# Shaping a nanobody against a PTS EIIA domain

Let's begin with a histidine. It sits on a strand of our target, a PTS EIIA type-2 domain-containing protein from a Planctomycetota bacterium, with loops on one side and a largely hydrophobic helix nearby. Our binder is a nanobody, numbered sequentially rather than by an antibody scheme.

Here is the target: MSTLADLILPQHVAWLETRSKSEALSQLLQRLSQSRAVKDEAALRNAVLAREVLMSTGIGYGVAVPHAKIPTVESFVVAIGISPDGIDYTSAIDDAPVRLVVMIAGPDRAQEGYLTLLSTLMRFIKSEKGKILSSTTPEDVARLGRRYPVDLPPGALPAQPRSA

And the starting nanobody: QVQLVESGGGLVQPGGSLRLSCAASGFTLSHYNTAWFRQAPGKEREGVSWLYAFFGITTYVDSVKDRFTISRHNANNTVYLQMNMLKPEDTAIYYCAAREILGGDRPEGTFAYWGQGTQVTVSS

Predicted structure:
């Protein structure tokens, strides 16, 4: 049984020491691009930024979910950014500074897998936001994902991660 | 395929109540933000209420705040609009609309799927 821990790897977790939305997104894009599933870093960056400019992904209560589905991402990958002081994310549903950024990259032809992943991420964020925000190591954040089974089609998950 | 079907409209006296239903098929409501819009004769269509599915956040236009309540019942995959203390100004065709929670490929405030509408008439 795959879990969110197969998608949220320690190297994909970052503490964001910036209030800048653009710098925060750039740091998370750099983390996601370390995954073998990301075959074209520039394409992923352009897609995430273009979608964010079109419509903010701030979803309220200090959470944003920047994302892209493109052909050059072979399987789903997730990055988590933590900003205790908050990011000026503008155009969020409410006016709260964003303290938790969950970035999703995936294949453009995996709509069913995307919806399954999103459903599981919604439960994860709702239940674990406090623990994520109070965590002090990437490993502790990634470990929280072990409790969240994710039923994705074969080939929608990345190869098993290598520990850092 | 996403389908939205509204029901529950009708004729009601001022001060009365109606509950509109929007039954969804072809998707799970937890993956979509939903909204109610209305269009009165001679006016542009306007948003009335929104349900942002990720956290269950609801919002309302000021003119219906405290009178209308949007809600979701996952068991029957339906969104409701409870309309209380109805006024003649609420007379309109009411539309249910949906977009993916993270549908950033559409301009903010736009919706991909729409129902056919249900008439609400508030008249003595």
């Amino acid at each position: 049984m795959s879990t969110l821990a197969d998608l949220i790897l320690p190297q994909h977790v970052a503490w964001l020491e910036t209030r800048s939305k653009s710098e925060a997104l750039s740091q998370l894009l750099q983390r996601l691009s370390q995954s073998r599933a990301v075959k074209d870093e520039a394409a992923l960056r352009n897609a995430v930024l273009a979608r964010e400019v079109l419509m903010s992904t701030g979803i309220g209560y200090g959470v944003a979910v920047p994302h892209a589905k493109i052909p050059t991402v072979e399987s789903f990958v997730v990055a988590i950014g933590i900003s205790p002081d908050g990011i000026d994310y503008t155009s969020a549903i409410d006016d709260a500074p964003v303290r938790l950024v969950v970035m999703i990259a995936g294949p453009d032809r995996a709509q069913e897998g995307y919806l399954t992943l999103l459903s599981t991420l919604m439960r994860f964020i709702k239940s674990e936001k406090g623990k994520i925000l109070s965590s002090t190591t990437p490993e502790d954040v990634a470990r929280l994902g072990r409790r969240y089974p994710v039923d994705l089609p074969p080939g929608a998950l990345p190869a098993q991660p290598r520990s850092a | 395929q996403v389908q939205l079907v509204e029901s529950g409209g009708g004729l009601v006296q001022p001060g009365g109540s109606l509950r509109l239903s929007c039954a969804a098929s072809g998707f799970t409501l937890s993956h979509y933000n939903t909204a109610w819009f209305r269009q009165a004769p001679g006016k542009e269509r306007e948003g009335v209420s929104w349900l942002y599915a990720f956290f269950g956040i609801t919002t309302y236009v000021d003119s219906v705040k405290d009178r209308f309540t949007i809600s979701r019942h996952n068991a029957n995959n339906t969104v409701y609009l409870q309309m209380n203390m109805l006024k003649p100004e609420d007379t309109a065709i009411y539309y249910c609309a949906a977009r993916e929670i993270l549908g950033g490929d559409r301009p903010e405030g736009t919706f991909a799927y729409w129902g056919q509408g249900t008439q609400v008439t508030v008249s003595s």

Every structure and every change in binding here is a computer prediction, not a measurement.

That histidine is target H67, and the nanobody's CDR3 reaches it with L102. From CDR2, F54 lies against target I59, M122 and I125, while F55 meets the target loop around Y61. Each trial mutates the best design so far, which we call the template.

## 1. F55Y/G104K

With F55Y/G104K, predicted affinity is lower. In the template, binder F55 touches target I59, G60, Y61, V63 and K126, while G104 in CDR3 just grazes target R51 and H67. A lysine near that arginine could be repelled, but the variant has no reliable modelled pose, so we cannot trace the cause. We keep the starting design.

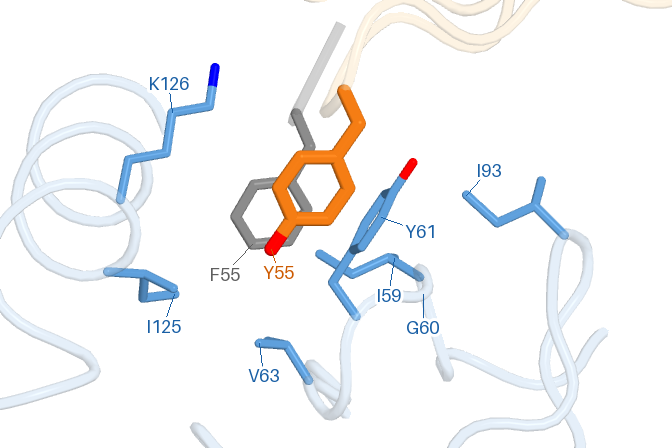
F55Y near target I59, Y61, V63 and K126, with the old side chain gray, the new one orange and target residues blue. These views use one predicted model apiece and draw its polar contacts as dashes; only those that persist from model to model count as bonds in the text.

## 2. H31F

H31F is predicted to boost binding. The CDR1 histidine only brushes target S119, whereas phenylalanine settles against both L115 and S119. A nonpolar ring probably suits this greasy helix better. The gain comes even though binder F55 loses target G60 and binder L102 loses its backbone hydrogen bond to target H67. F31 joins the template.

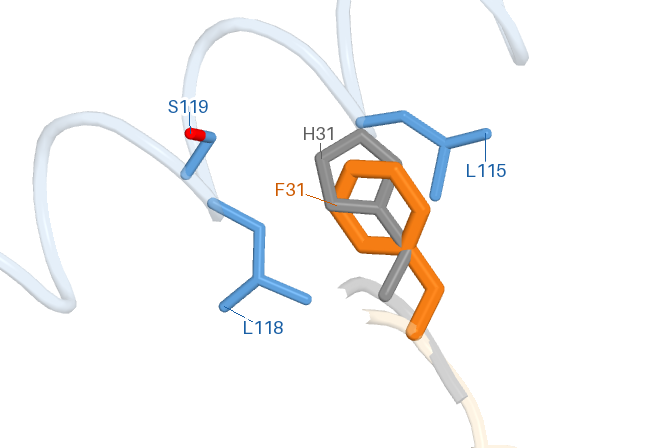
H31F beside target L115, L118 and S119.

## 3. F55Y/L102M

For F55Y/L102M, predicted binding is reduced. Methionine keeps the leucine's contacts with target V65, H67 and L118, and adds a backbone hydrogen bond to target R51. Tyrosine keeps target Y61, V63 and K126 but gives up I59 and I125. Those lost hydrophobic contacts are a plausible cause, although the two mutations cannot be separated here.

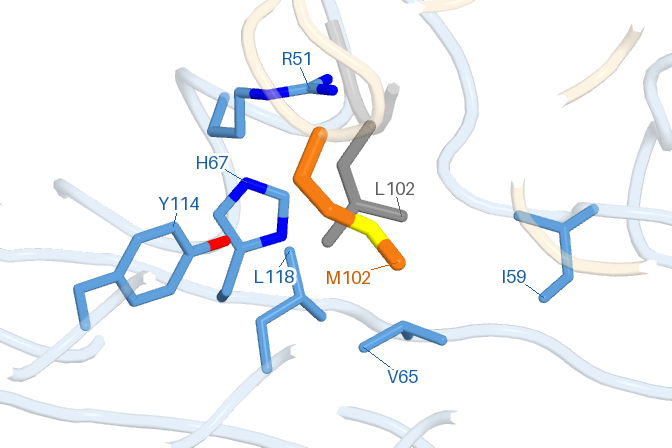
L102M among target R51, V65, H67 and L118.

## 4. I57T/P107V

I57T/P107V sends predicted affinity sharply higher. In CDR2, threonine preserves the isoleucine's contacts with target Y61 and I93 and adds a hydrogen bond to Y61. In CDR3, the proline only skims target L54, and valine makes no consistent contact.

Now look at the rest of the binder. Y52 gains target A92, E100 forms a salt bridge with target R51, and G104 makes a backbone-to-backbone hydrogen bond with target S56. Removing a proline may let CDR3 settle differently, but the credit belongs to the pair, and we carry both forward.

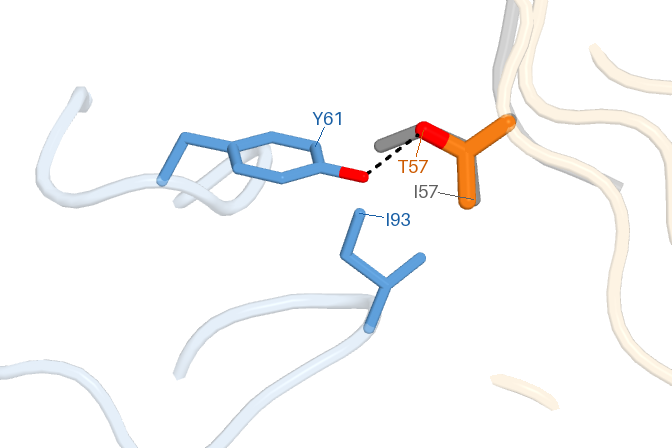
I57T next to target Y61 and I93.

## 5. Y52V/R99W

Y52V/R99W is predicted to be deleterious. The CDR2 tyrosine spans target A92 and I93, while the shorter valine reaches only I93. In CDR3, tryptophan lies against target M55, just as arginine does. Binder T57 also loses target I93, and binder T110 loses target M55. The likely problem is thinner packing, with nothing new from the tryptophan to compensate.

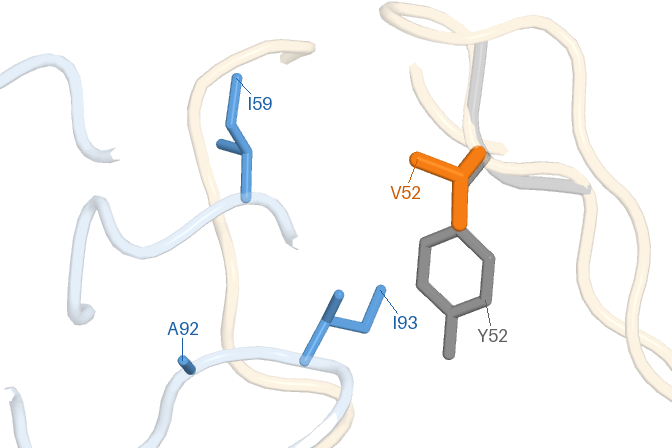
Y52V beside target I59, A92 and I93.

## 6. L102G

Predicted affinity falls steeply with L102G. The template's leucine nestles against target V65, H67 and L118, and its backbone hydrogen-bonds to target R51. Glycine removes the side chain and makes the loop more flexible, and the complex can no longer be modelled with confidence. With just one mutation involved, this is good evidence that L102 is an anchor.

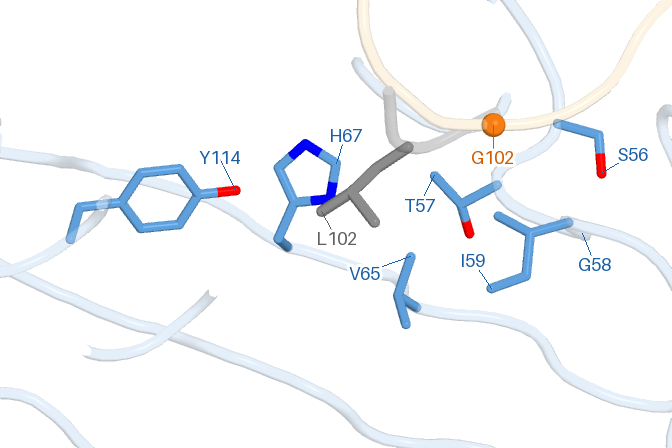
L102G near target I59, V65, H67 and Y114.

## 7. F31Y/R99N

F31Y/R99N is predicted to diminish binding. Binder F31 contacts target L115 and S119, but tyrosine retains only L115, perhaps because its hydroxyl fits poorly against the helix. Asparagine, much shorter than arginine, keeps only a glancing contact with target M55. Either loss could matter, and the template stands.

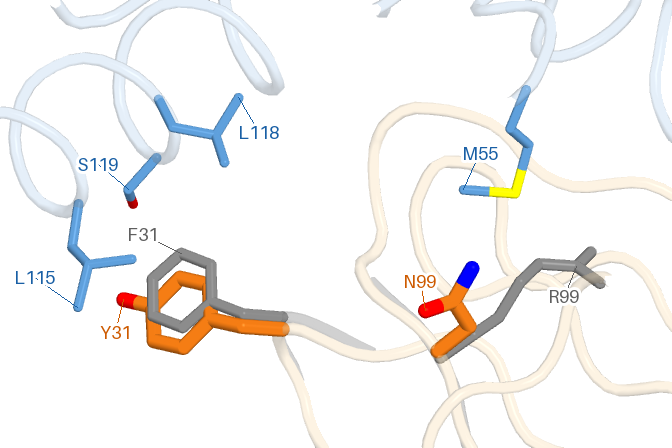
F31Y/R99N with target M55, L115, L118 and S119.

## 8. F55Y

With F55Y alone, predicted affinity is lower. Phenylalanine here touches target I59, Y61 and K126, and tyrosine lets go of I59, as it does in trial 3. The added hydroxyl seems to shift the ring away from that isoleucine. This mutation may therefore account for part of the losses in trials 1 and 3.

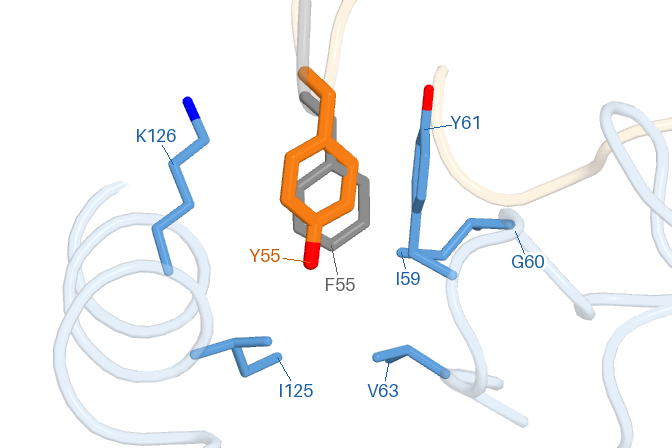
F55Y among target I59, Y61, V63 and K126.

## 9. F54N/L102Y

Under F54N/L102Y, predicted binding is greatly reduced. Binder F54 normally covers target I59, M122 and I125, with a backbone hydrogen bond to K126. A small, polar asparagine is a poor match for that surface. Tyrosine, meanwhile, may be too bulky for the leucine's place by target V65, H67 and L118. No dependable pose emerges, so both explanations remain guesses.

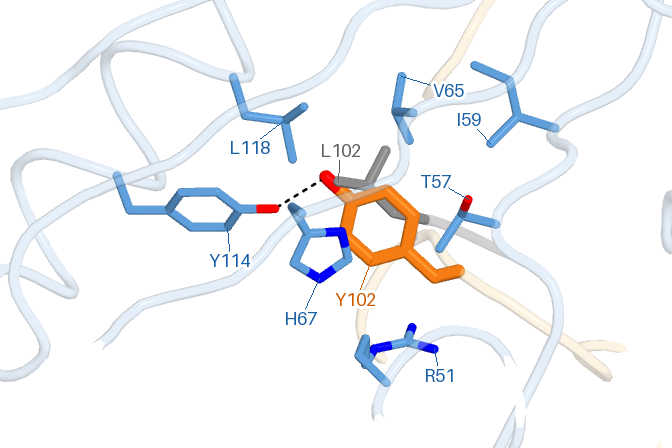
L102Y near target R51, V65, H67 and L118.

## 10. F55W/E100D

Predicted affinity rises with F55W/E100D. Tryptophan keeps the phenylalanine's contacts with target I59, Y61 and K126, extends to V63 and I93, and hydrogen-bonds to the backbone of I59. Its indole offers more surface plus an NH donor, which may be why it fits where tyrosine does not.

In CDR3, aspartate retains the glutamate's salt bridge with target R51, and binder R106 gains one with target D95. The new contacts point toward the tryptophan, but neither mutation is tested alone. Both enter the template.

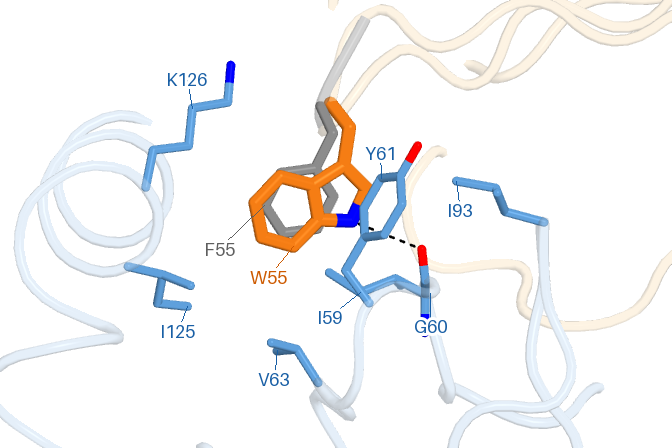
F55W among target I59, Y61, V63, I93 and K126.

## 11. D105S/T110F

For the CDR3 pair D105S/T110F, predicted binding is reduced. The aspartate lightly touches target M55, S56 and T90 through A92, while serine rests against M55. Phenylalanine, like threonine, contacts just M55. Elsewhere, binder G104 loses its backbone bond to target S56, and binder R106 loses its salt bridge with target D95. The loop apparently sits less well.

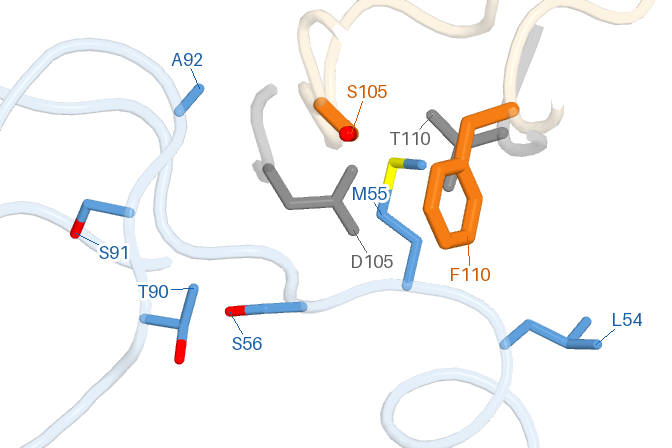
D105S/T110F with target M55, S56, T90, S91 and A92.

## 12. W55F/T57I

W55F/T57I is predicted to be deleterious. These mutations restore two starting residues. Phenylalanine gains target G60 but loses I93 and the bond to the I59 backbone. Isoleucine touches target Y61 and I93 but cannot make threonine's hydrogen bond to Y61. Binder Y52 also loses target A92, and R106 its salt bridge. This supports keeping W55 and T57 together, without telling us each one's share.

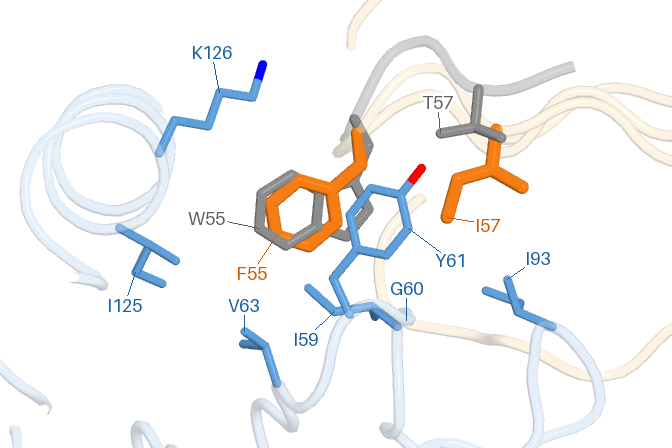
W55F/T57I with target I59, Y61, V63, I93 and K126.

## 13. F31V/R106N

Predicted affinity falls with F31V/R106N. In this template, binder F31 spans target L115, L118 and S119, whereas valine scarcely reaches L115. Hydrophobicity without length seems insufficient here. Neutral asparagine also gives up the arginine's salt bridge with target D95 and finds no stable partner, so either mutation could contribute.

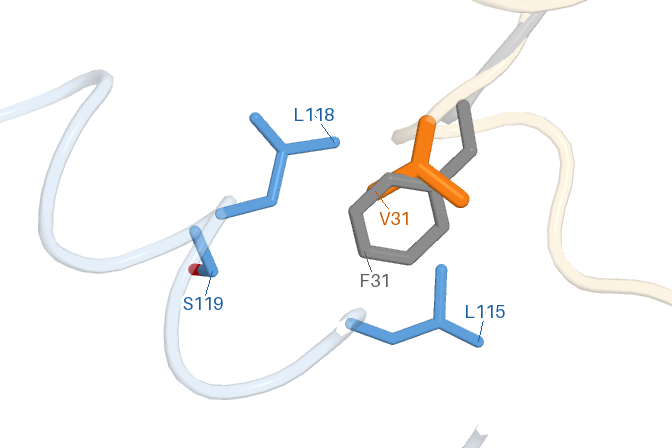
F31V beside target L115, L118 and S119.

## 14. G104M

G104M is predicted to diminish binding severely. The glycine's backbone hydrogen-bonds to the backbones of target S56 and A92. Methionine trades those bonds for side-chain contacts with target I59, A92 and I93. Binder D105 gains target M55, but binder Y52 loses target A92, W55 loses its packing against target I59, and R106 loses its salt bridge.

So new hydrophobic contacts need not help. Glycine probably lets the two backbones approach closely, and a long side chain gets in the way. That would also fit the lysine in trial 1.

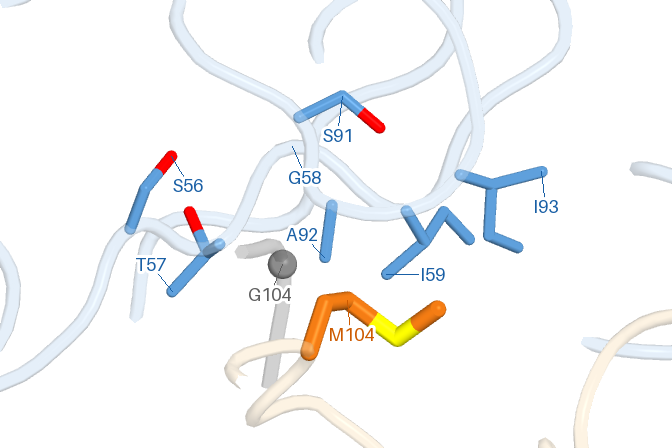
G104M among target S56, I59, A92 and I93.

## 15. R99Q/D105N

With R99Q/D105N, predicted binding is essentially unchanged. Arginine and glutamine both just graze target M55, and asparagine keeps only that faint contact from the aspartate's several. Notice that the salt bridge from binder R106 to target D95 disappears without an evident cost, so we should be wary of blaming it for earlier losses. The template stays.

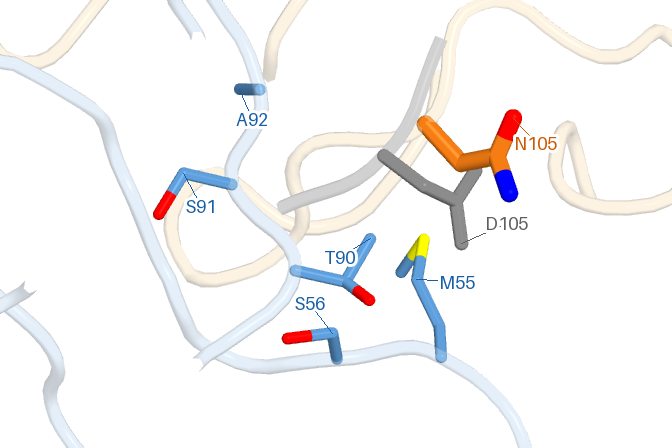
D105N near target M55, S56, T90, S91 and A92.

## 16. Y52W/T110A

Y52W/T110A leaves predicted affinity lower. Tryptophan contacts target A92 and I93, as tyrosine does, and alanine contacts target M55, as threonine does. Binder R106 loses its salt bridge, but we have just seen that tolerated. The contacts do not really explain this result.

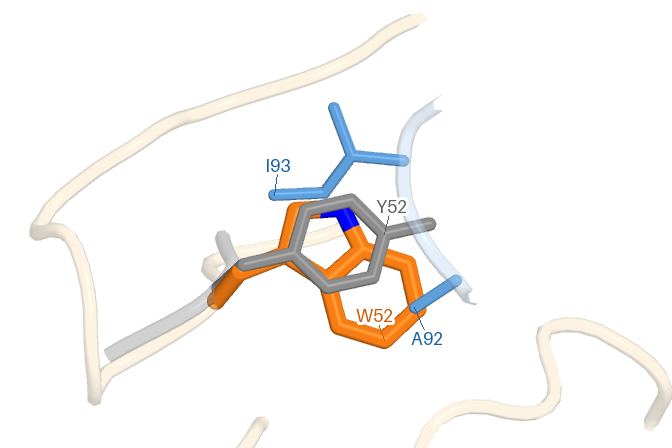
Y52W beside target A92 and I93.

## What this target wants

The best design comes from trial 10 and carries H31F/F55W/I57T/E100D/P107V. Its predicted affinity is far higher than the starting nanobody's, and its interface is modelled with confidence.

Here is its sequence: QVQLVESGGGLVQPGGSLRLSCAASGFTLSFYNTAWFRQAPGKEREGVSWLYAFWGTTTYVDSVKDRFTISRHNANNTVYLQMNMLKPEDTAIYYCAARDILGGDRVEGTFAYWGQGTQVTVSS

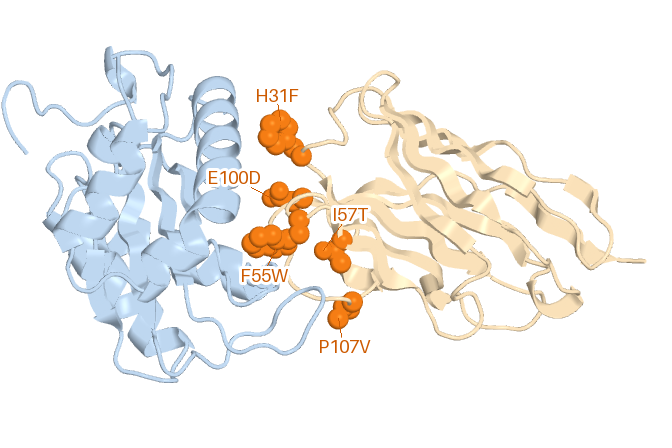
The final complex, with the target pale blue, the binder pale orange and side chains that differ from the start as orange spheres.

The predictions favor aromatic residues across the target's hydrophobic surface. Binder F31 covers the helix at target L115 and L118, F54 meets target I59, M122 and I125, and Y52 rests on target A92 and I93. Along the target's I59 to Y61 loop, they favor the pairing of binder W55 and T57, which combine packing with hydrogen bonds.

In CDR3, the clearest preferences are leucine at 102, against target V65, H67 and L118, and glycine at 104, whose backbone bonds to target S56 and A92. An acid at binder position 100 pairs with target R51. V107 may help indirectly, while the R106 salt bridge looks dispensable.

The predictions argue against tyrosine at binder position 55, stripping the side chain from 102, and adding a long one at 104. Smaller residues at 31, 52 and 54 also look unfavorable, though only in paired mutations. Extra bulk appears to pay where it extends the existing packing and leaves room for the backbone hydrogen bonds.